Substitutions in a nanobody against an HPt domain-containing protein

The nanobody covers a largely helical surface on an HPt domain-containing protein from Marispirochaeta aestuarii, where hydrophobic side chains lie among serines and charged residues. Every structure and binding outcome here comes from computation, and none has been measured.

Target sequence: METPFNQSMLQEIYEGDTDLFMELMEMVQNRVFDDMEEIRTLIRRNEHRQLRHKVHQTKSMLVSIAAGPSVSAAENLEAAVREGRDAEYSSLFSSLVFEIRALIAYYKEGNWRSHF

Starting nanobody: QVQLVESGGGLVQAGGSLRLSCVVSGSISSIDELGWYRQAPGKQRELVAAIFSLGITNYVDSVKGRFTISKDNAKKTVYLQMNSLKPEDTADYFCNLFGFSYGRYDVWGQGTQVTVSS

A model of the two together, with the target as the first chain:
Amino acid sequence: METPFNQSMLQEIYEGDTDLFMELMEMVQNRVFDDMEEIRTLIRRNEHRQLRHKVHQTKSMLVSIAAGPSVSAAENLEAAVREGRDAEYSSLFSSLVFEIRALIAYYKEGNWRSHF
Amino acid sequence: QVQLVESGGGLVQAGGSLRLSCVVSGSISSIDELGWYRQAPGKQRELVAAIFSLGITNYVDSVKGRFTISKDNAKKTVYLQMNSLKPEDTADYFCNLFGFSYGRYDVWGQGTQVTVSS
């Protein structure tokens, strides 16, 4: 199983500053589930402009913590929204939720520290 | 208050099958989204399978084609059918709710042990 973080990006962005990384991860954990709920609602209502904006915001937050697989899932959903491929929204959103849940579980287990 | 109880683990030969159950109880009306995790000795806990609303499922590559997640809302139960088991599937298996309806509960049960012998 691939790790939920891009190890080279973690080192490049944070340069061993685990306190900064933890601070950003706490911010992500406090927001990301609200973002996922909002995205689910926007998909259900087919609110294209608001959905595009929220998915982009969520992606940017995931980039800040070098969450490679989650960023890729967010990019796929963002592209589908940009191109109006609404038949794919639910499946791509489920992939994003899957990666975010994997990320949070990995972070809480503490093994991410070995990459700093 | 939500509680999760895993069961169905055991000792099985490589190539064998097991079906795990996760019974969800407490103040819930339905199971929307749930993941199965596993943790081998000395390893980190990893998400291996998930089921979402509308029946959408996701799996990590190492279990695709061998594991199937399903749910029975009437019984408030989620299953993990594990076929073609390999020794590397040996782990404690846990379920946990993803569901936005249930907030951000981080409650884990005791898990159920799966041991796959060669």

Numbering runs sequentially along each chain and follows no antibody scheme. In the starting design, our first baseline, CDR3 sets F100 against target M36, E37, R40, F93 and V97. CDR2 covers the target from S90 to F98, CDR1 residue E33 pairs with target R40, and the framework reaches target A102, A105 and E109. Both chains have an F98, so keep the two apart.

Step 1 makes F52Y, I56V and F100I, under which interaction with the target is predicted to be strongly disfavoured. No reliable pose emerges, so only the old contacts can guide us. Isoleucine may cover target M36, F93 and V97 less well than a flat ring, though the two CDR2 substitutions could also contribute.

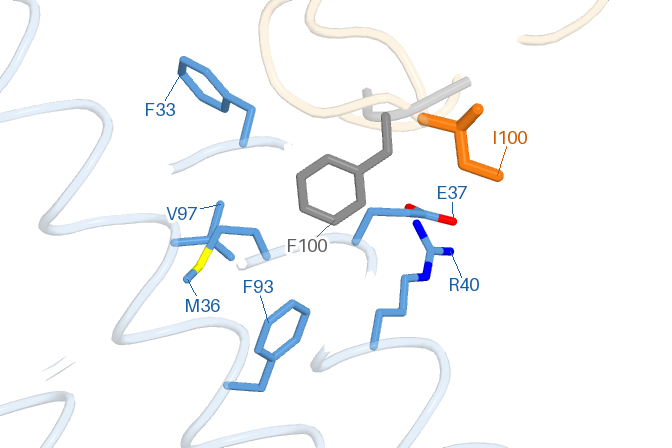
F100I is shown near target M36, F93 and V97, with the old side chain gray, the new one orange and target residues blue. These views use one predicted model apiece and draw its polar contacts as dashes; the text counts only contacts that most of the models share.

With A50L, F98I and F100S in step 2, the modelled complex seems much more loosely bound. Its pose is uncertain. CDR3 gives up the ring lying on target R101 and the one against target M36 and F93, while leucine may crowd target F98 where a small alanine fitted.

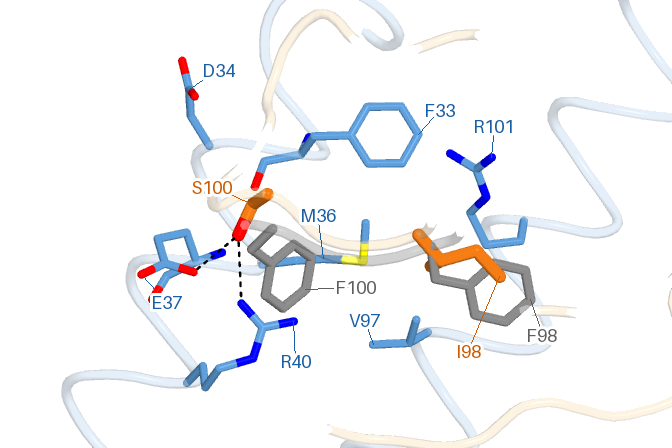
F100S and F98I are shown with target M36, V97 and R101.

In step 3, Y59K, L97Y and F98L sharply reduce predicted binding. The variant cannot be placed with confidence. Of the three original residues, only binder F98 has substantial contact, holding target R101 through packing and a backbone hydrogen bond. Leucine may offer that arginine a poorer surface.

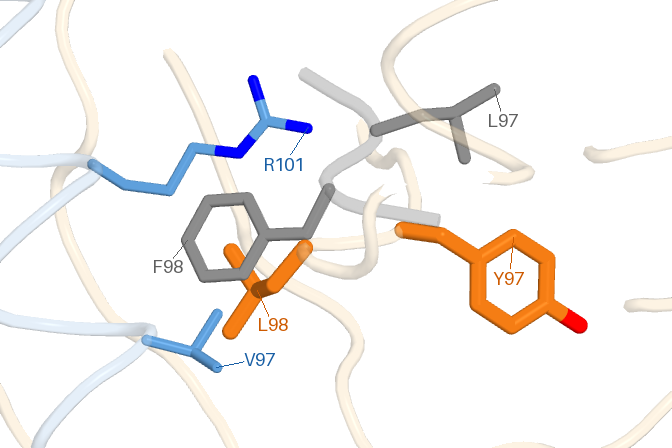
F98L and L97Y appear beside target V97 and R101.

Step 4, with N58G, Y59R and R104A, yields a binder expected to grip far less firmly than the baseline. There is no dependable pose, but glycine lacks the amide with which binder N58 bonded to target S95, and alanine cannot replace the salt bridge from binder R104 to target D34. Either loss could matter.

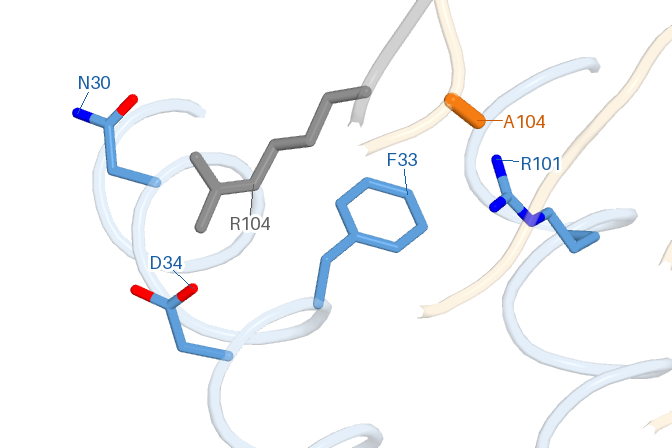
R104A is laid onto the earlier design's pose near target F33 and D34.

Under F52Y, F98S and D106E in step 5, interaction is predicted to be disfavoured. The pose is again unresolved. Serine removes the ring against target R101, tyrosine adds a hydroxyl near target S94 and V97, and glutamate lengthens the partner of target K108. Their effects cannot be separated.

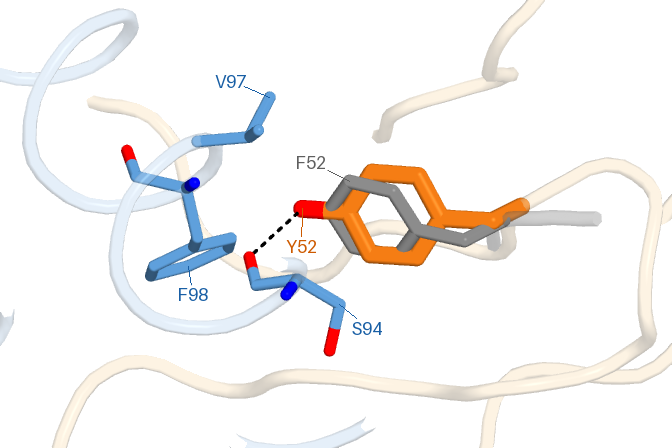
F52Y is shown with target S94, V97 and F98.

With A50M, F52Q and N58W in step 6, the computed complex seems much looser. All three original CDR2 residues rest against target F98. Two bulkier replacements might overfill the space around that ring, although no trustworthy pose is available to check this.

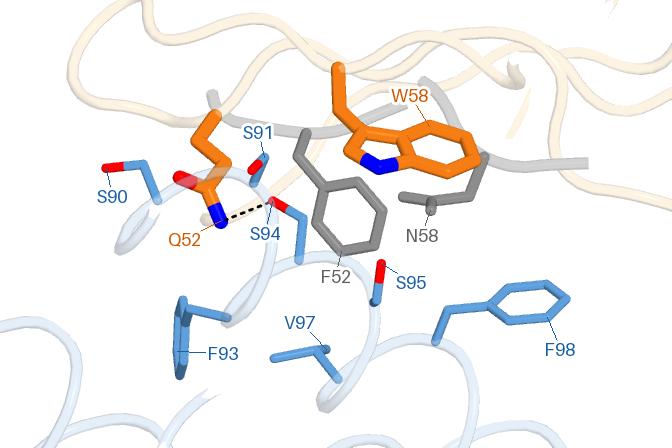
F52Q and N58W appear near target S94, S95, V97 and F98.

In step 7, L54E, F98W and G99Q greatly boost predicted binding, and the variant becomes the baseline. Binder W98 keeps the packing and backbone hydrogen bond with target R101 and also reaches target V97. Binder E54 only grazes target S90, and Q99 has no lasting contact, so the broader ring is the likeliest contributor, though it is not tested alone. The gain comes despite lost contacts, including the salt bridge from binder R104 to target D34.

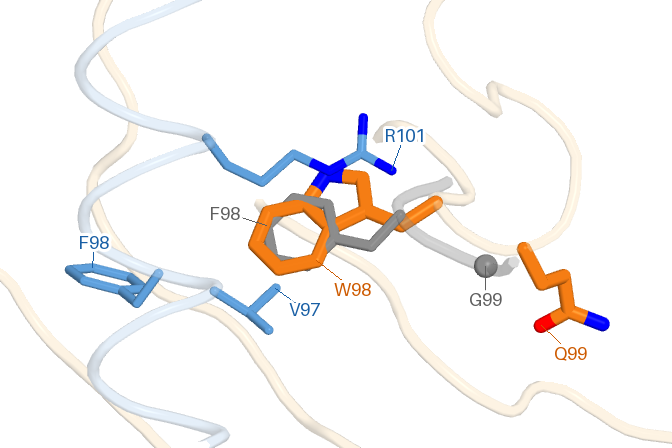
F98W and G99Q are shown with target V97, F98 and R101.

Step 8, with S101A, G103A and D106T, yields a binder predicted to grip less firmly. The first two positions had only glancing contacts, whereas binder D106 paired with target K108. Neutral threonine loses that salt bridge, plausibly outweighing new packing against target F98 and E37.

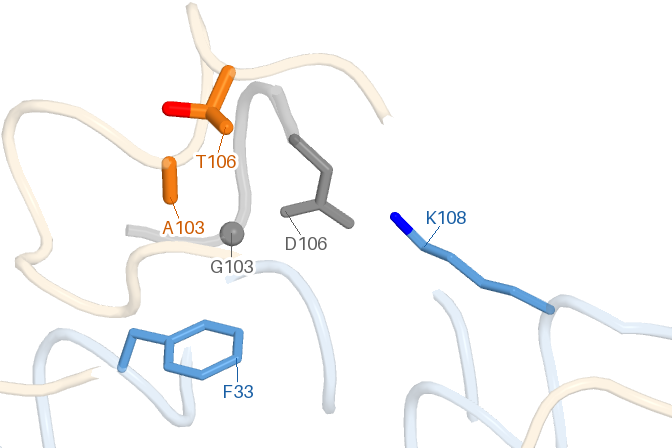
D106T and G103A appear with target F33 and K108.

Under E54I, N58W and G103I in step 9, interaction is expected to be heavily disfavoured. No clear pose results. Binder E54 and G103 were marginal to the interface, so suspicion falls on trading the N58 hydrogen bond to target S95 for a bulky ring.

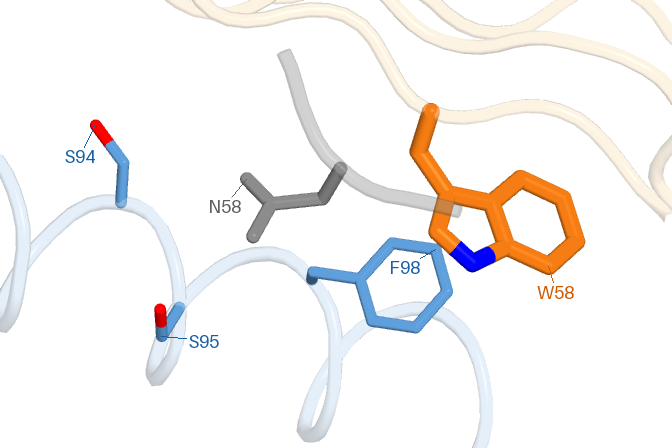
N58W is shown beside target S94, S95 and F98.

With I56P, Y59V and Y102F in step 10, the modelled complex seems far more loosely bound. Binder position 56 moves its packing from target S90 to S94, binder E33 switches from target R40 to R101, and framework contacts with target Y106 and E109 are lost. Proline's constrained backbone may reshape CDR2 and unsettle the wider fit.

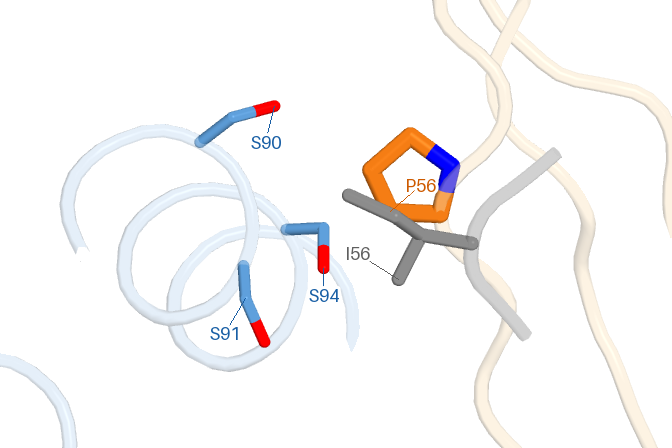
I56P appears with target S90, S91 and S94.

In step 11, I56Y, N58V and S101E greatly reduce computed binding. The pose is unreliable. Valine has no polar group to offer target S95, and tyrosine may be too large for the spot beside target S90.

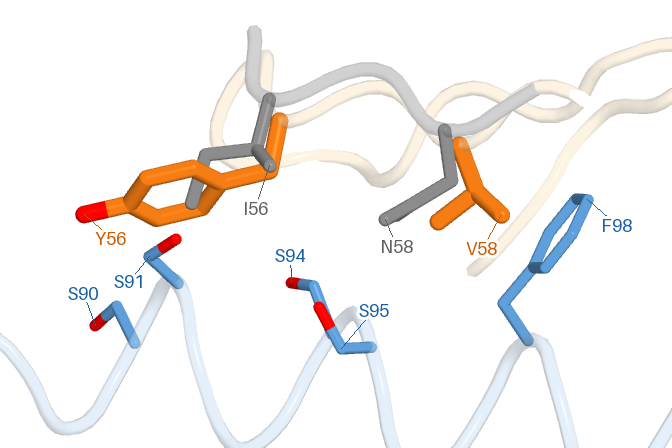
N58V and I56Y are laid onto the earlier design's pose near target S90, S95 and F98.

Step 12, with W98L, Y102G and D106E, yields a binder expected to hold the target less firmly. Leucine touches target F33 and R101 but loses target V97 and the backbone hydrogen bond to R101. Binder E106 pairs with target R101 in place of K108, so preserving a charge need not preserve its partner. New bonds, including one from the binder G102 backbone to target E37, apparently do not compensate.

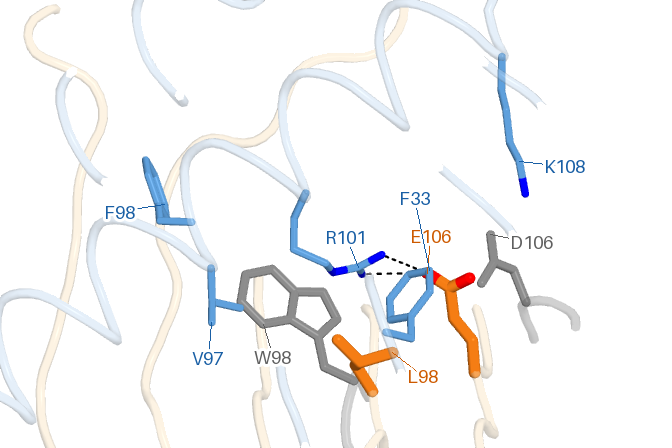
W98L and D106E are shown with target F33, V97, R101 and K108.

Under N58S, S101P and Y102G in step 13, interaction is predicted to be strongly disfavoured. Binder S58 still meets target F98 but makes no hydrogen bond to target S95, perhaps because it is too short. Adjacent proline and glycine residues may also alter the shape of CDR3.

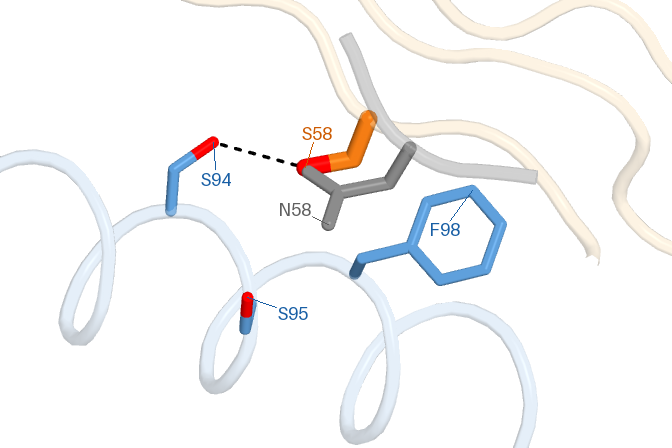
N58S appears beside target S94, S95 and F98.

With F52K, N58L and S101N in step 14, the predicted complex seems much looser. The nanobody adopts a different pose, in which its K52 takes over the hydrogen bond to target S95 and its L58 lies against target F98 and A102. Having some partner for that serine appears insufficient.

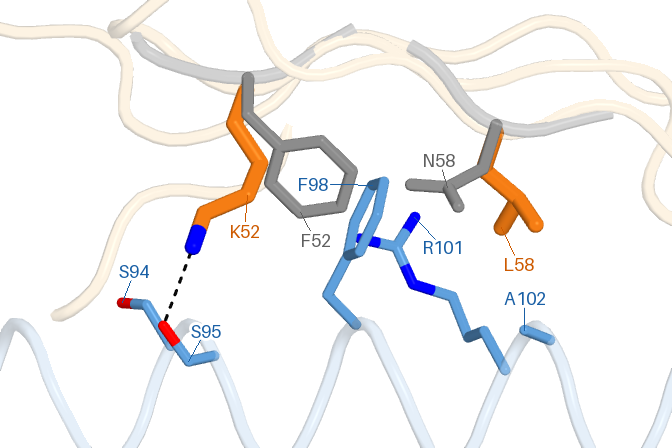
N58L and F52K are shown near target S95, F98 and A102, with the old binder laid onto the new pose.

In step 15, E33A, F52D and Y105L boost predicted binding, and all three join the baseline. The pose shifts. Binder D52 replaces aromatic packing with a hydrogen bond to target S94, whose hydroxyl suits a carboxylate. Binder A33 settles against target R101, while binder D32 takes over the salt bridge to target R40. The binder L34 backbone now bonds to target R101, and E54 to target S90. Because binder L105 merely brushes target F33, the reorganized polar contacts seem the better explanation.

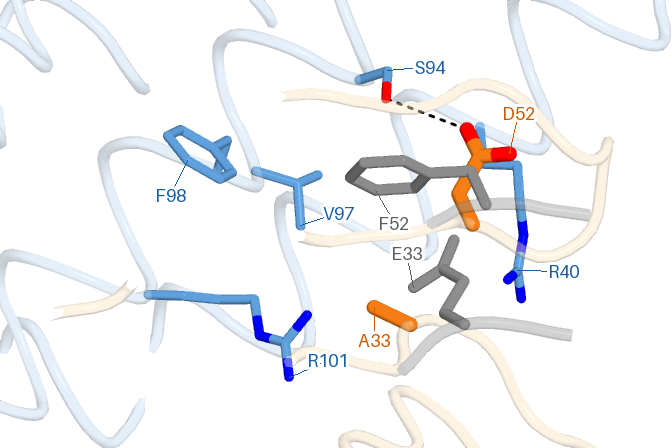
F52D and E33A appear with target R40, S94 and R101.

Step 16, with N58D, Y59N and L97V, yields a binder predicted to grip much less firmly. In this baseline, binder N58 bonds to both target S94 and S95, and aspartate keeps only the latter. Its side chain cannot donate a hydrogen bond and might repel binder D52, but the modest contact change does not fully explain so large a drop.

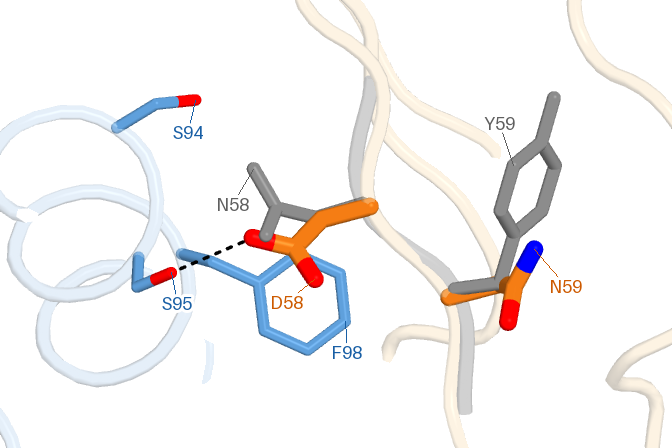
N58D and Y59N are shown with target S94, S95 and F98.

Under N58L, F100N and D106S in step 17, interaction is computed to be heavily disfavoured. The binder sits differently, with N100 leaving the target M36 and F93 patch for target A105 and E109. Its position 58 hydrogen bonds and its position 106 salt bridge also disappear, suggesting that too many anchors are removed together.

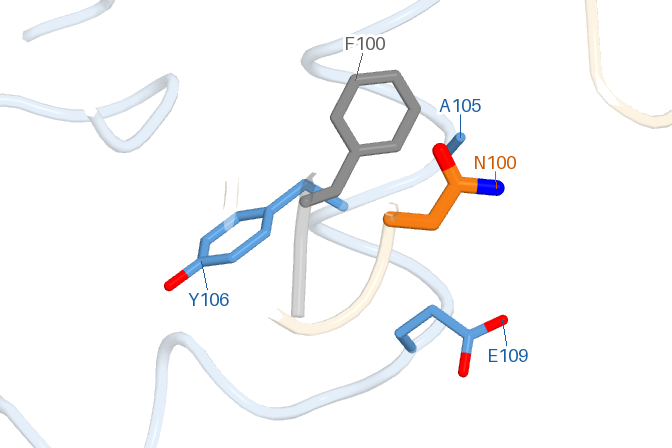
F100N is shown near target A105, Y106 and E109, with the old binder laid onto the new pose.

With A50Y, N58L and S101Y in step 18, the modelled complex seems far more loosely bound. Binder Y50 spreads across target S94, V97, F98 and R101, and binder Y101 bonds to target R44. Yet hydrogen bonds from binder positions 34, 54 and 58 vanish, so the added bulk may displace more useful contacts than it makes.

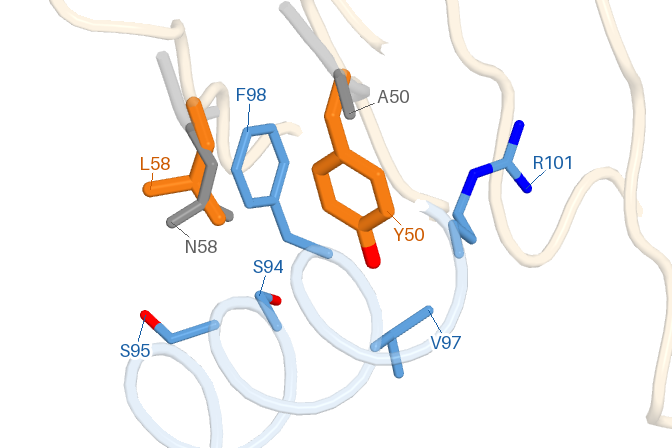
N58L and A50Y appear with target S94, S95, F98 and R101.

In step 19, A33R, A50Q and F100I sharply reduce expected binding. No convincing pose is found. Arginine may be repelled by target R101, glutamine may crowd target F98, and isoleucine removes the ring covering target F33, M36 and F93.

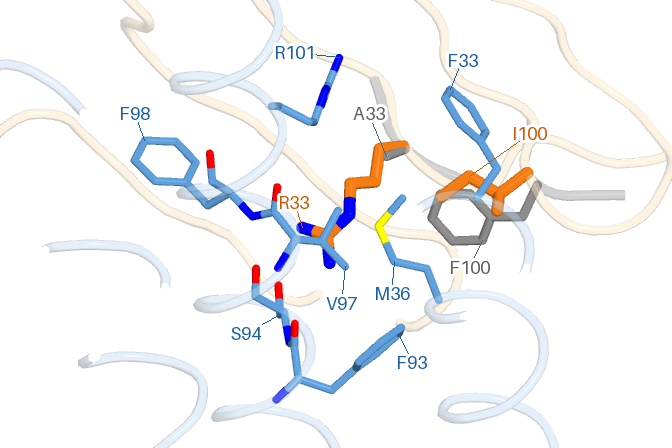
F100I and A33R are laid onto the earlier design's pose near target F33, M36, F93 and R101.

The best design is the baseline from step 15, which is predicted to bind far better than the start. It carries E33A, F52D, L54E, F98W, G99Q and Y105L.

Final nanobody: QVQLVESGGGLVQAGGSLRLSCVVSGSISSIDALGWYRQAPGKQRELVAAIDSEGITNYVDSVKGRFTISKDNAKKTVYLQMNSLKPEDTADYFCNLWQFSYGRLDVWGQGTQVTVSS

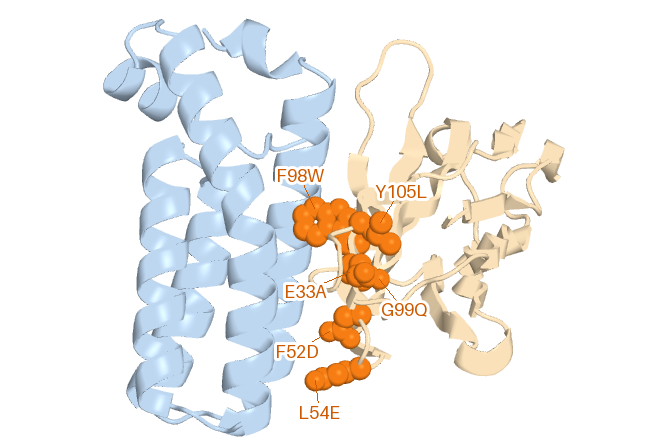
The whole final complex is shown with the target pale blue, the binder pale orange and side chains that differ from the start as orange spheres.

Since every step changes three residues, preferences at single positions remain inferences. The predictions favour large aromatic side chains at binder positions 98 and 100. In the final model, W98 lies against target F33, M36, I100, R101 and I104, and F100 against target F33, M36, E37, R40 and F93. In CDR2 they favour a small A50 beside target F98 and a neutral amide, N58, at target S94 and S95.

Around this core, the predictions favour a small binder A33 against target R101 and complementary polar groups. Binder D32, E54, R104 and D106 pair with target R40, R44, D34 and K108 respectively, while binder D52 bonds to target S94. Framework Y37 and L47 add packing along the target from F98 to A105.

The predictions argue against enlarging binder A50, removing either anchoring ring, or replacing N58 or D106, even with similar residues. Every variant that changes binder Y59 or S101 also fares worse, although their contacts offer less of an explanation.